Q: The target is BHW58_06005, a UPF0102 protein from Alphaproteobacteria, or possibly one domain of it. The binder is a nanobody.

Target sequence: MKADAKGHWAEFLARLLFRLKGYRIVAVNYVTGRGTNAGEVDFVACRQNVIVFVEVKQRSSLEKAAYAVKSRQQRRIWRAAEAFLQKHPQYAAFDVRFDAVTVCLPFKIRHLPDAFRF

Starting nanobody: EVQLVESGGGLVQPGGSLRLSCAASGFTVSRALMAWFRQAPGKEREFVAESTPAGRTRYGASVVGRFTMSRDDSKNTVYLQMNSLRAEDTAVYYCAAIALVRPGFYRLYWGQGTLVTVSS

Predicted starting complex, target first:
């Protein structure tokens, strides 16, 4: 299976998990800025007054996927949130969360709320 | 109530310097990601600088080497020192914060902006 197909499947499963938990997907593959100032996030979801910026990680095991990568990935997802919220003022009063979803194909999936902390 | 109040904007000649301040209330700067953005007329808001609670700073490519961001936790204030100013630095400068409001949840706050004009 090509790497692109595995990545698309992992992202699909992650979005499906969020929909089953009652979230609405409001953006997919959001990218902004350039170079070291780029922001990126795999999707954005909301439920009630919470908006969640979600990164999908595909790993060979769920144990390795729980390993946190702090500096570069954290900055990119936070930058995406800054840009997205600036352009979408309807979410100005929403509480913001930064989550990860780890996927071990074909169907092992784990939702990690609040995965990108200071 | 959370507030971010920018000050220090003004008119300055090319090559000059200016220091912006952002005074925060309603949350503690030392526990927040603080940032500066700018918006030139007719353009989208552009990232300028950020400072994390751990003390790391990062700068936009167009300002790196010329701008320095700093914090004064005792005054709950962040600063942007702008040196070697150019005409393209003309913009409204905004202070922004991502602050923890409860475990696992954050809010994004913006200031009102302060105008910087770089012109002969």
């Amino acid at each position: 299976m090509k790497a692109d197909a595995k990545g698309h499947w992992a992202e699909f499963l992650a979005r499906l998990l969020f929909r089953l938990k009652g979230y609405r997907i409001v953006a997919v593959n959001y990218v902004t800025g350039r170079g070291t100032n780029a922001g990126e996030v795999d999707f954005v979801a909301c439920r009630q007054n919470v908006i969640v910026f979600v990164e999908v990680k595909q790993r060979s095991s769920l144990e390795k996927a729980a390993y946190a990568v702090k500096s570069r990935q954290q900055r990119r997802i936070w930058r995406a949130a800054e840009a997205f919220l600036q352009k979408h003022p309807q979410y100005a009063a929403f509480d913001v969360r930064f989550d990860a979803v780890t996927v071990c194909l074909p169907f092992k999936i784990r939702h990690l709320p609040d995965a990108f902390r200071f | 109530e959370v507030q971010l109040v920018e000050s220090g904007g003004g008119l300055v000649q090319p090559g000059g310097s200016l220091r912006l301040s952002c005074a925060a209330s309603g949350f503690t700067v030392s526990r927040a990601l603080m940032a500066w953005f700018r918006q030139a007329p007719g353009k989208e808001r552009e990232f300028v600088a950020e400072s994390t609670p751990a003390g790391r700073t990062r700068y936009g490519a167009s300002v790196v080497g010329r701008f320095t961001m700093s914090r004064d936790d005792s005054k709950n204030t962040v600063y942007l020192q702008m040196n070697s100013l150019r005409a393209e630095d003309t913009a409204v400068y905004y202070c922004a914060a991502i602050a923890l409001v409860r475990p696992g949840f954050y809010r994004l706050y913006w200031g009102q902006g302060t105008l910087v004009t770089v012109s002969s």

Where is the site?

A: It spans a helical face of the target from R75 to Q86, strand residues V50 and D95 to F98, and nearby loops, including the C-terminal F118. Numbering is sequential along each chain, with no antibody scheme. Every structure and binding outcome here is a computed prediction, not a measurement.

Q: The starting design is the parent until a variant beats it. Its E50, in CDR2, lies near a like charge, target E82. What does E50→M do?

A: The variant is a poorer predicted binder, with no reliable pose. Any relief from repulsion may be outweighed by losing an acid near the target's arginines.

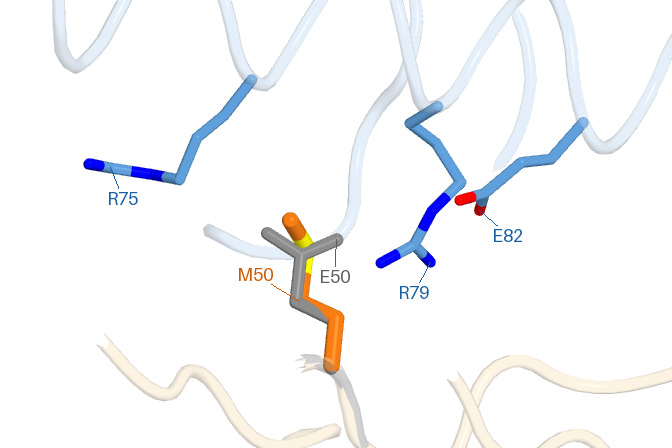
E50→M overlaid on the parent's pose near target R75, R79 and E82, with the old side chain gray, the new one orange and target residues blue. Here and below, any dashes link polar atoms that lie close in one sampled model; the discussion ignores those that don't recur across predictions.

Q: Y106, in CDR3, rests against target W78, V96, F98 and F118, and shares a backbone hydrogen bond with V96. What about Y106→F?

A: The modelled interface deteriorates, and the binder's placement becomes uncertain. Only a hydroxyl is removed, and the parent's contacts don't explain why it matters.

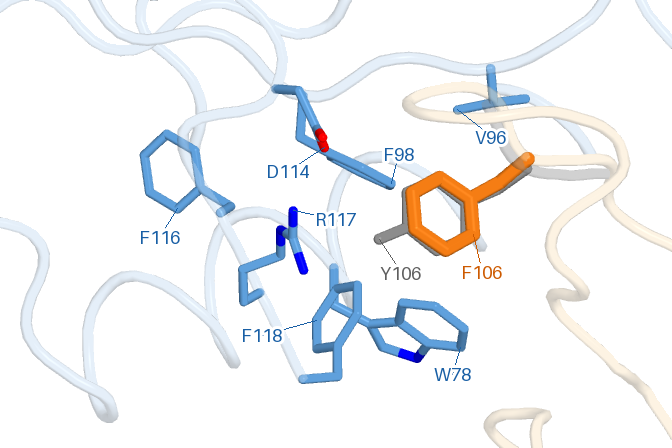
Y106→F with target W78, V96, F98 and F118.

Q: L108, also in CDR3, touches target L85. How does L108→G fare?

A: It is expected to be a weaker binder, and no convincing pose emerges. Glycine probably gives up a hydrophobic contact while loosening the loop.

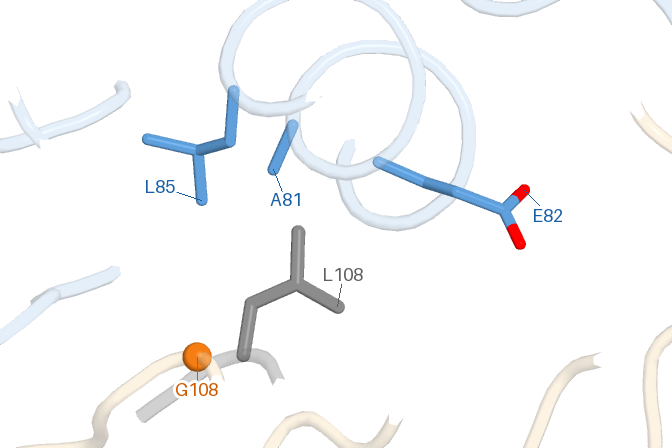
L108→G beside target A81, E82 and L85.

Q: P53 in CDR2 lies against target F118. What happens with P53→Y?

A: This is a poorer predicted binder, without a dependable pose. Tyrosine may be too bulky here, or the loop may need proline's rigidity.

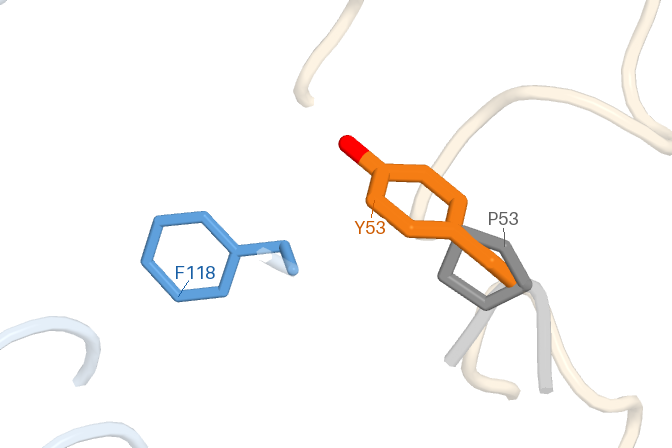
P53→Y next to target F118.

Q: CDR3's F105 covers target V50, D95 and R97. And F105→K?

A: The modelled interface deteriorates, leaving the docking unresolved. Lysine could in principle pair with D95, but it likely loses the ring's flat packing and brings positive charge near R97.

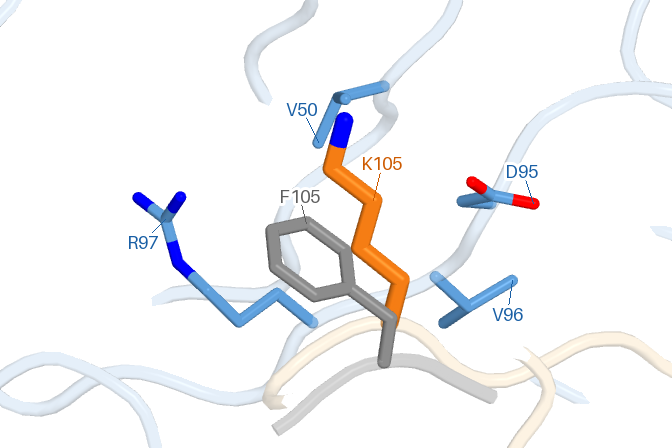
F105→K overlaid on the parent's pose, with target V50, D95 and R97.

Q: R58 in CDR2 hydrogen-bonds to the backbone of target T36 and touches R75, with its charge near both R75 and R79. What does R58→Y give?

A: The variant is expected to be a much stronger binder and becomes the parent. Y58 still packs against R75, though its bond to T36 is gone. Binder Y59 gains a backbone hydrogen bond to target N37, and binder I98 shifts from target W78 to F98. The likely benefit is keeping the packing while removing repulsion between arginines.

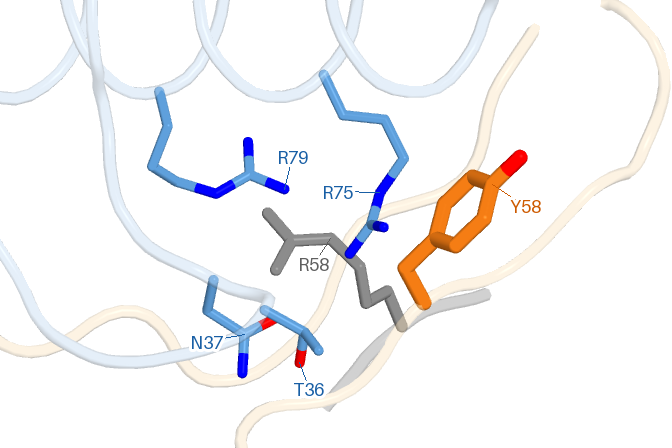
R58→Y with target T36, N37, R75 and R79.

Q: On this parent, what about F105→Y, at the ring over target V50, D95 and R97?

A: The modelled interface improves, and the mutation is carried forward with Y58. Tyrosine keeps all three contacts and adds a hydrogen bond to R97. An intact ring with a polar tip seems to suit this partly charged surface.

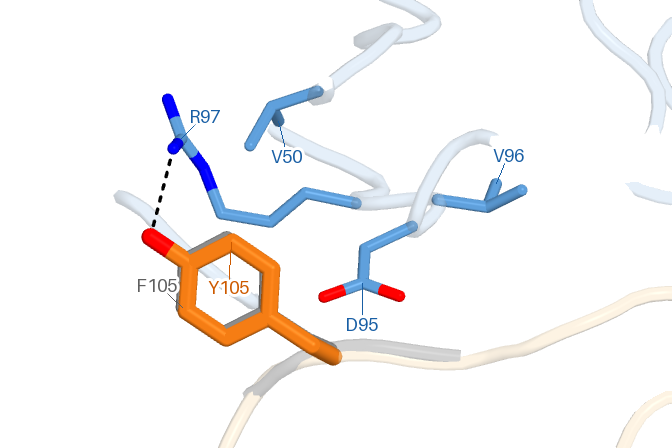
F105→Y with target V50, D95 and R97.

Q: Binder L108 now touches target E82 as well as L85. How does L108→F do?

A: It is a poorer predicted binder. The ring keeps both contacts and reaches target A81, V96 and F98, while binder I98 trades target F98 for W78 and binder W110 meets target E82. Phenylalanine may crowd its neighbor I98, so touching more residues need not mean fitting better.

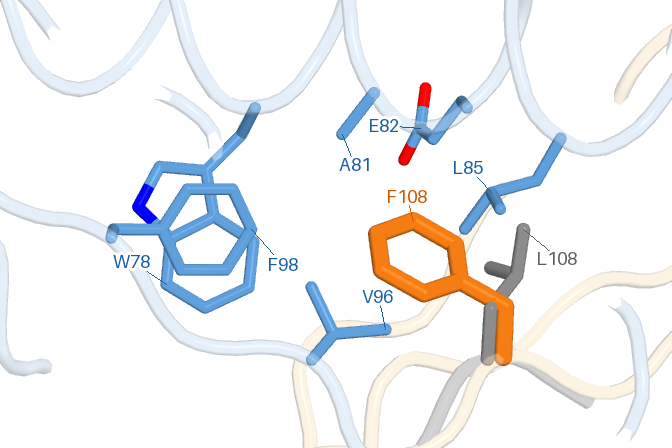
L108→F among target A81, E82, L85, V96 and F98.

Q: Binder Y106 currently pairs with the backbone of target V96, contacts V96, F98 and F118, and hydrogen-bonds to D114. What comes of Y106→V?

A: The modelled interface deteriorates sharply, with no trustworthy pose. Valine is hydrophobic but presumably too short to reach the target's aromatic rings.

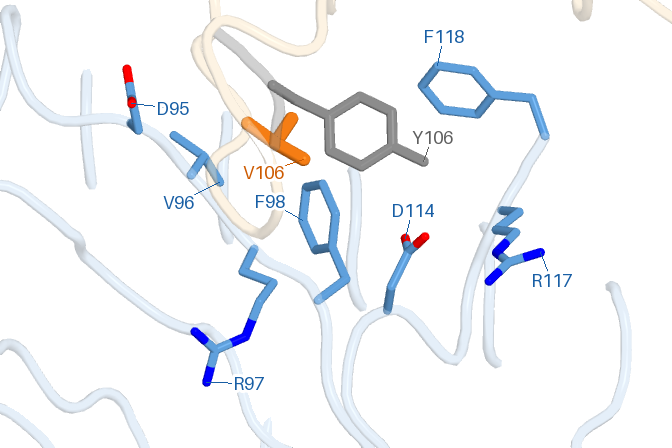
Y106→V overlaid on the parent's pose, with target V96, F98, D114 and F118.

Q: And Y106→S, with the same contacts at stake?

A: That variant is expected to be a much weaker binder. Serine retains only the backbone bond to target V96, and binder R107 loses its bond to the backbone of target F94. Backbone pairing and a small hydroxyl apparently cannot substitute for the ring.

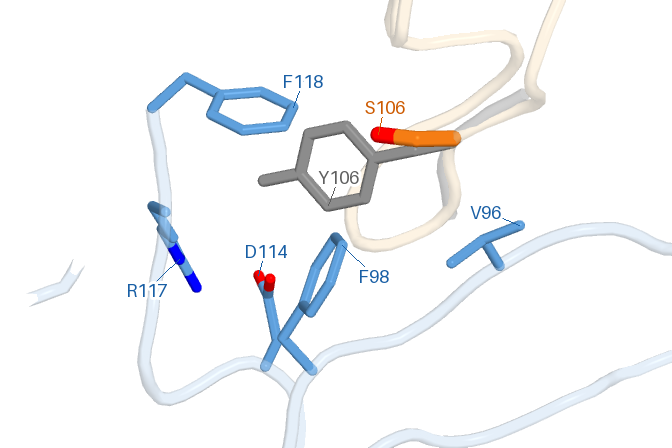
Y106→S with target V96, F98, D114 and F118.

Q: L33, in CDR1, sits against target W78 and F118. What is the result of L33→F?

A: A far poorer predicted binder. F33 touches the same two residues, but binder I98 moves from target F118 to W78, and binder Y106 loses its packing with target V96 and its bond to D114. The larger side chain seems to disturb CDR3.

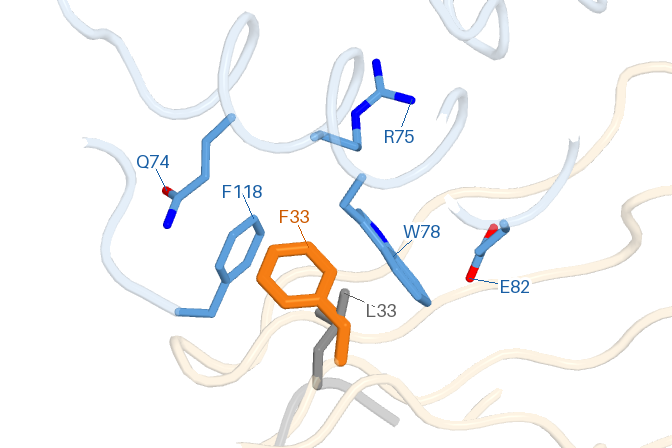
L33→F with target R75, W78, E82 and F118.

Q: R102 in CDR3 forms a salt bridge with target D95. What does R102→S do?

A: The modelled interface deteriorates greatly. Serine makes no lasting contact with the target, and the binder docks differently, suggesting that the salt bridge helps fix its orientation.

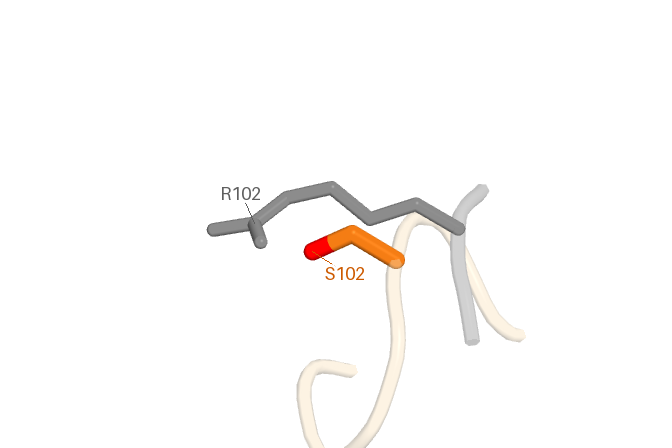
R102→S with the two binders superimposed and no target residue near enough to draw.

Q: What about Y106→F on the present parent, where the tyrosine contacts target V96, F98 and F118 and bonds to D114?

A: Here it is a far poorer predicted binder. Phenylalanine keeps the backbone bond and touches F98 and F118, but loses the D114 bond and the V96 packing. Binder I98 also leaves target F98, and binder R107 releases the backbone of target F94. The hydroxyl may help seat the loop, though D114 cannot be the whole explanation, since the starting design prefers tyrosine without that bond.

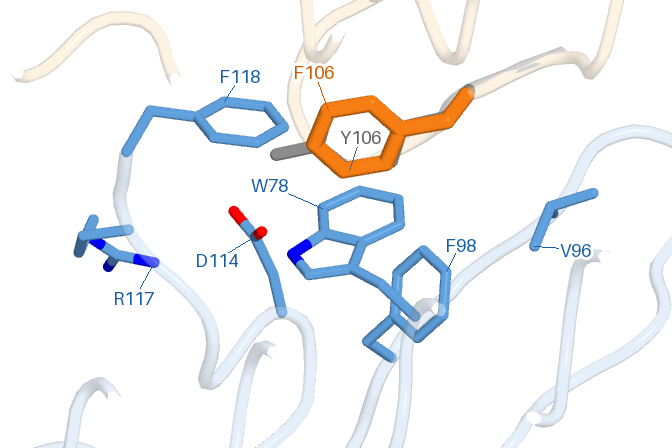
Y106→F with target V96, F98, D114 and F118.

Q: Binder E50 is still near target E82, but now also touches R75 and forms a salt bridge with R79. How does E50→F fare?

A: It is expected to be a much weaker binder, and no pose is well supported. Like methionine, phenylalanine removes the negative charge, which points to a need for an acid beside these arginines.

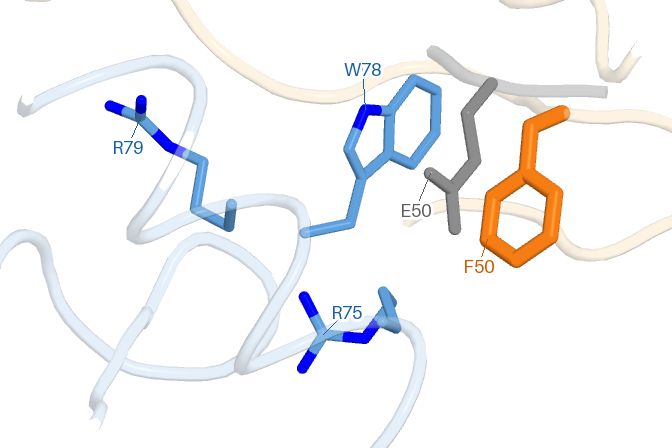
E50→F with target R75, W78 and R79.

Q: What if binder Y106, lying against target V96, F98 and F118 and bonded to D114, takes the mutation Y106→D?

A: The modelled interface deteriorates severely, with no credible pose. Aspartate lacks the ring and would put a charge among hydrophobic residues, near the acidic D114.

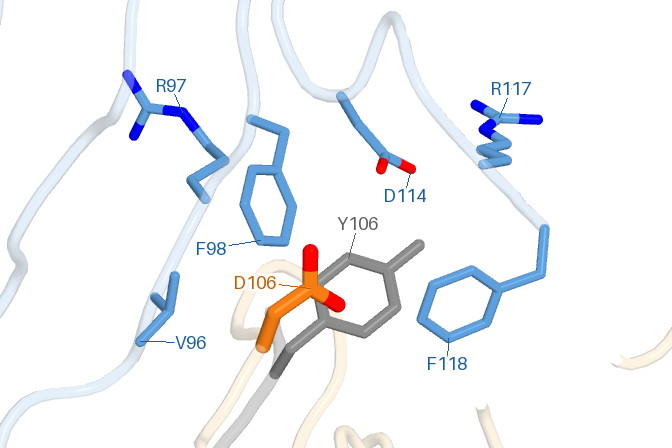
Y106→D overlaid on the parent's pose, with target V96, F98, D114 and F118.

Q: A32 in CDR1 only grazes target F118. What about A32→P?

A: The variant is a much poorer predicted binder. Proline makes no persistent target contact. Binder L33 loses target W78, which binder I98 picks up, and binder Y106 loses its bond to target D114. Proline's backbone constraint may reshape CDR1 and unsettle its neighbors.

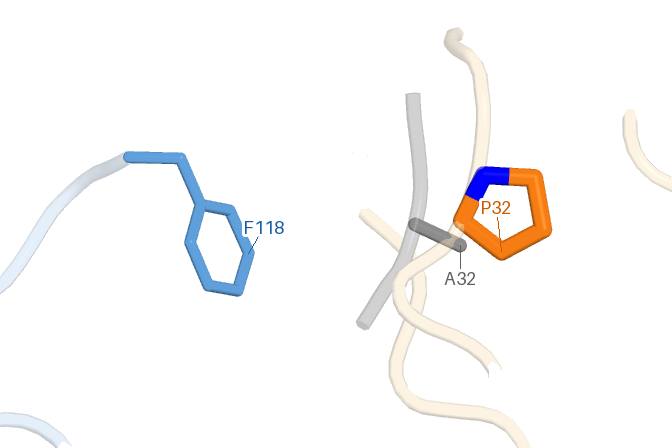
A32→P near target F118.

Q: R107 in CDR3 touches target F94, hydrogen-bonds to its backbone and forms a salt bridge with D95. What happens with R107→G?

A: It is expected to be a far weaker binder. The pose changes, and the glycine merely brushes target F107. Losing the charge pair is a plausible cause, along with lost packing and added flexibility.

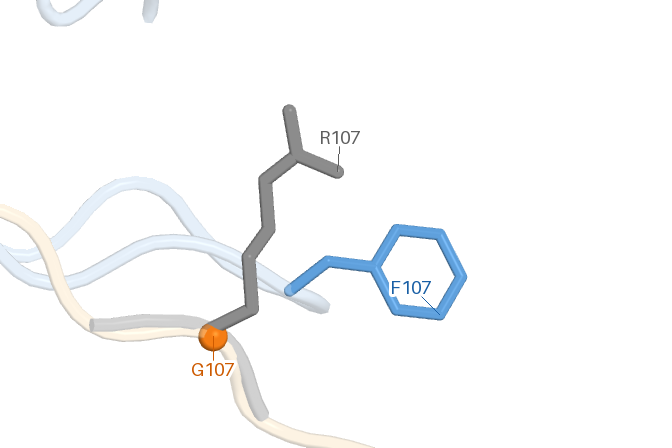
R107→G with the two binders superimposed, near target F107.

Q: Binder I98, in CDR3, contacts target E82, F98 and F118. What does I98→W give?

A: A better predicted binder, which becomes the parent. Tryptophan keeps those contacts, adds target A81, L85 and V96, and hydrogen-bonds to E82. Binder E50 also gains contact with target W78. In exchange, binder Y106 loses its V96 packing and D114 bond, and binder R107 its bond to F94. The indole probably compensates by filling the space between the target's helix and strand.

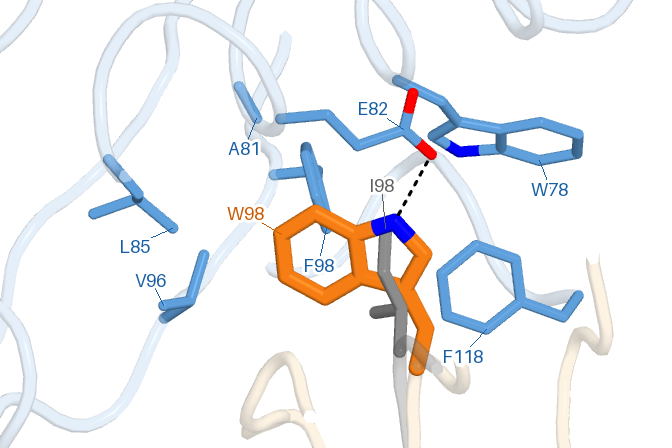
I98→W among target A81, E82, L85, V96, F98 and F118.

Q: Binder R107 now touches target A93 and bonds to its backbone, while still pairing with D95. And R107→K?

A: The modelled interface is essentially unchanged, so the parent stays. Lysine keeps the hydrogen bond and salt bridge, although it no longer packs against A93 and binder W98 loses target L85. A long, positive side chain appears to be enough here.

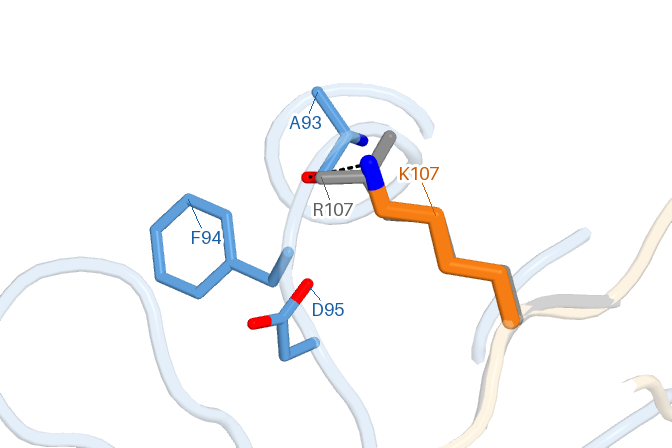
R107→K with target A93, F94 and D95.

Q: Which design comes out best overall?

A: The one combining R58→Y, F105→Y and I98→W. It is expected to be a much stronger binder than the starting design, and its interface is predicted with confidence.

Final nanobody: EVQLVESGGGLVQPGGSLRLSCAASGFTVSRALMAWFRQAPGKEREFVAESTPAGRTYYGASVVGRFTMSRDDSKNTVYLQMNSLRAEDTAVYYCAAWALVRPGYYRLYWGQGTLVTVSS

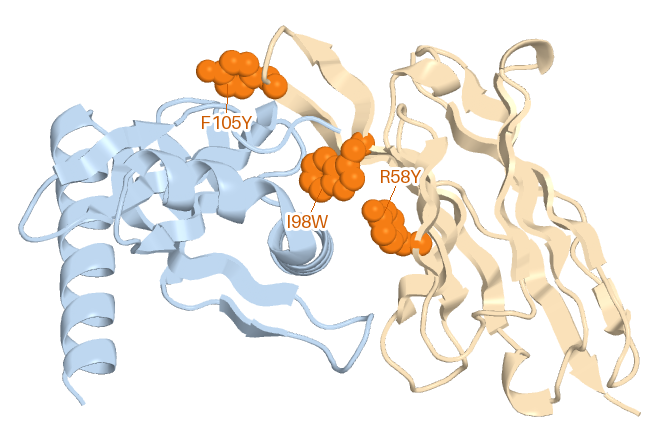
The final complex, with the target pale blue, the binder pale orange and the side chains changed from the start as orange spheres.

Q: What does this target want from a binder?

A: The predictions favor aromatic CDR3 residues on the target's hydrophobic patch and strand. Binder position 98 suits tryptophan, which spans helix and strand and bonds to target E82. Position 105 suits tyrosine, bonded to target R97. At 106, tyrosine beats every replacement tried, pairing with the backbone of target V96 and resting on F98 and F118.

They also favor complementary charges. Target D95 takes binder R102 and either arginine or lysine at 107. The basic patch at target R75 and R79 prefers glutamate at binder 50 and a neutral tyrosine at 58.

The changes they disfavor are removing those salt bridges, placing positive charge at binder 58 or 105, and putting proline at 32 or glycine at 108. Extra bulk needs room: binder L33, P53 and L108 each do better than the aromatic residue tried in their place.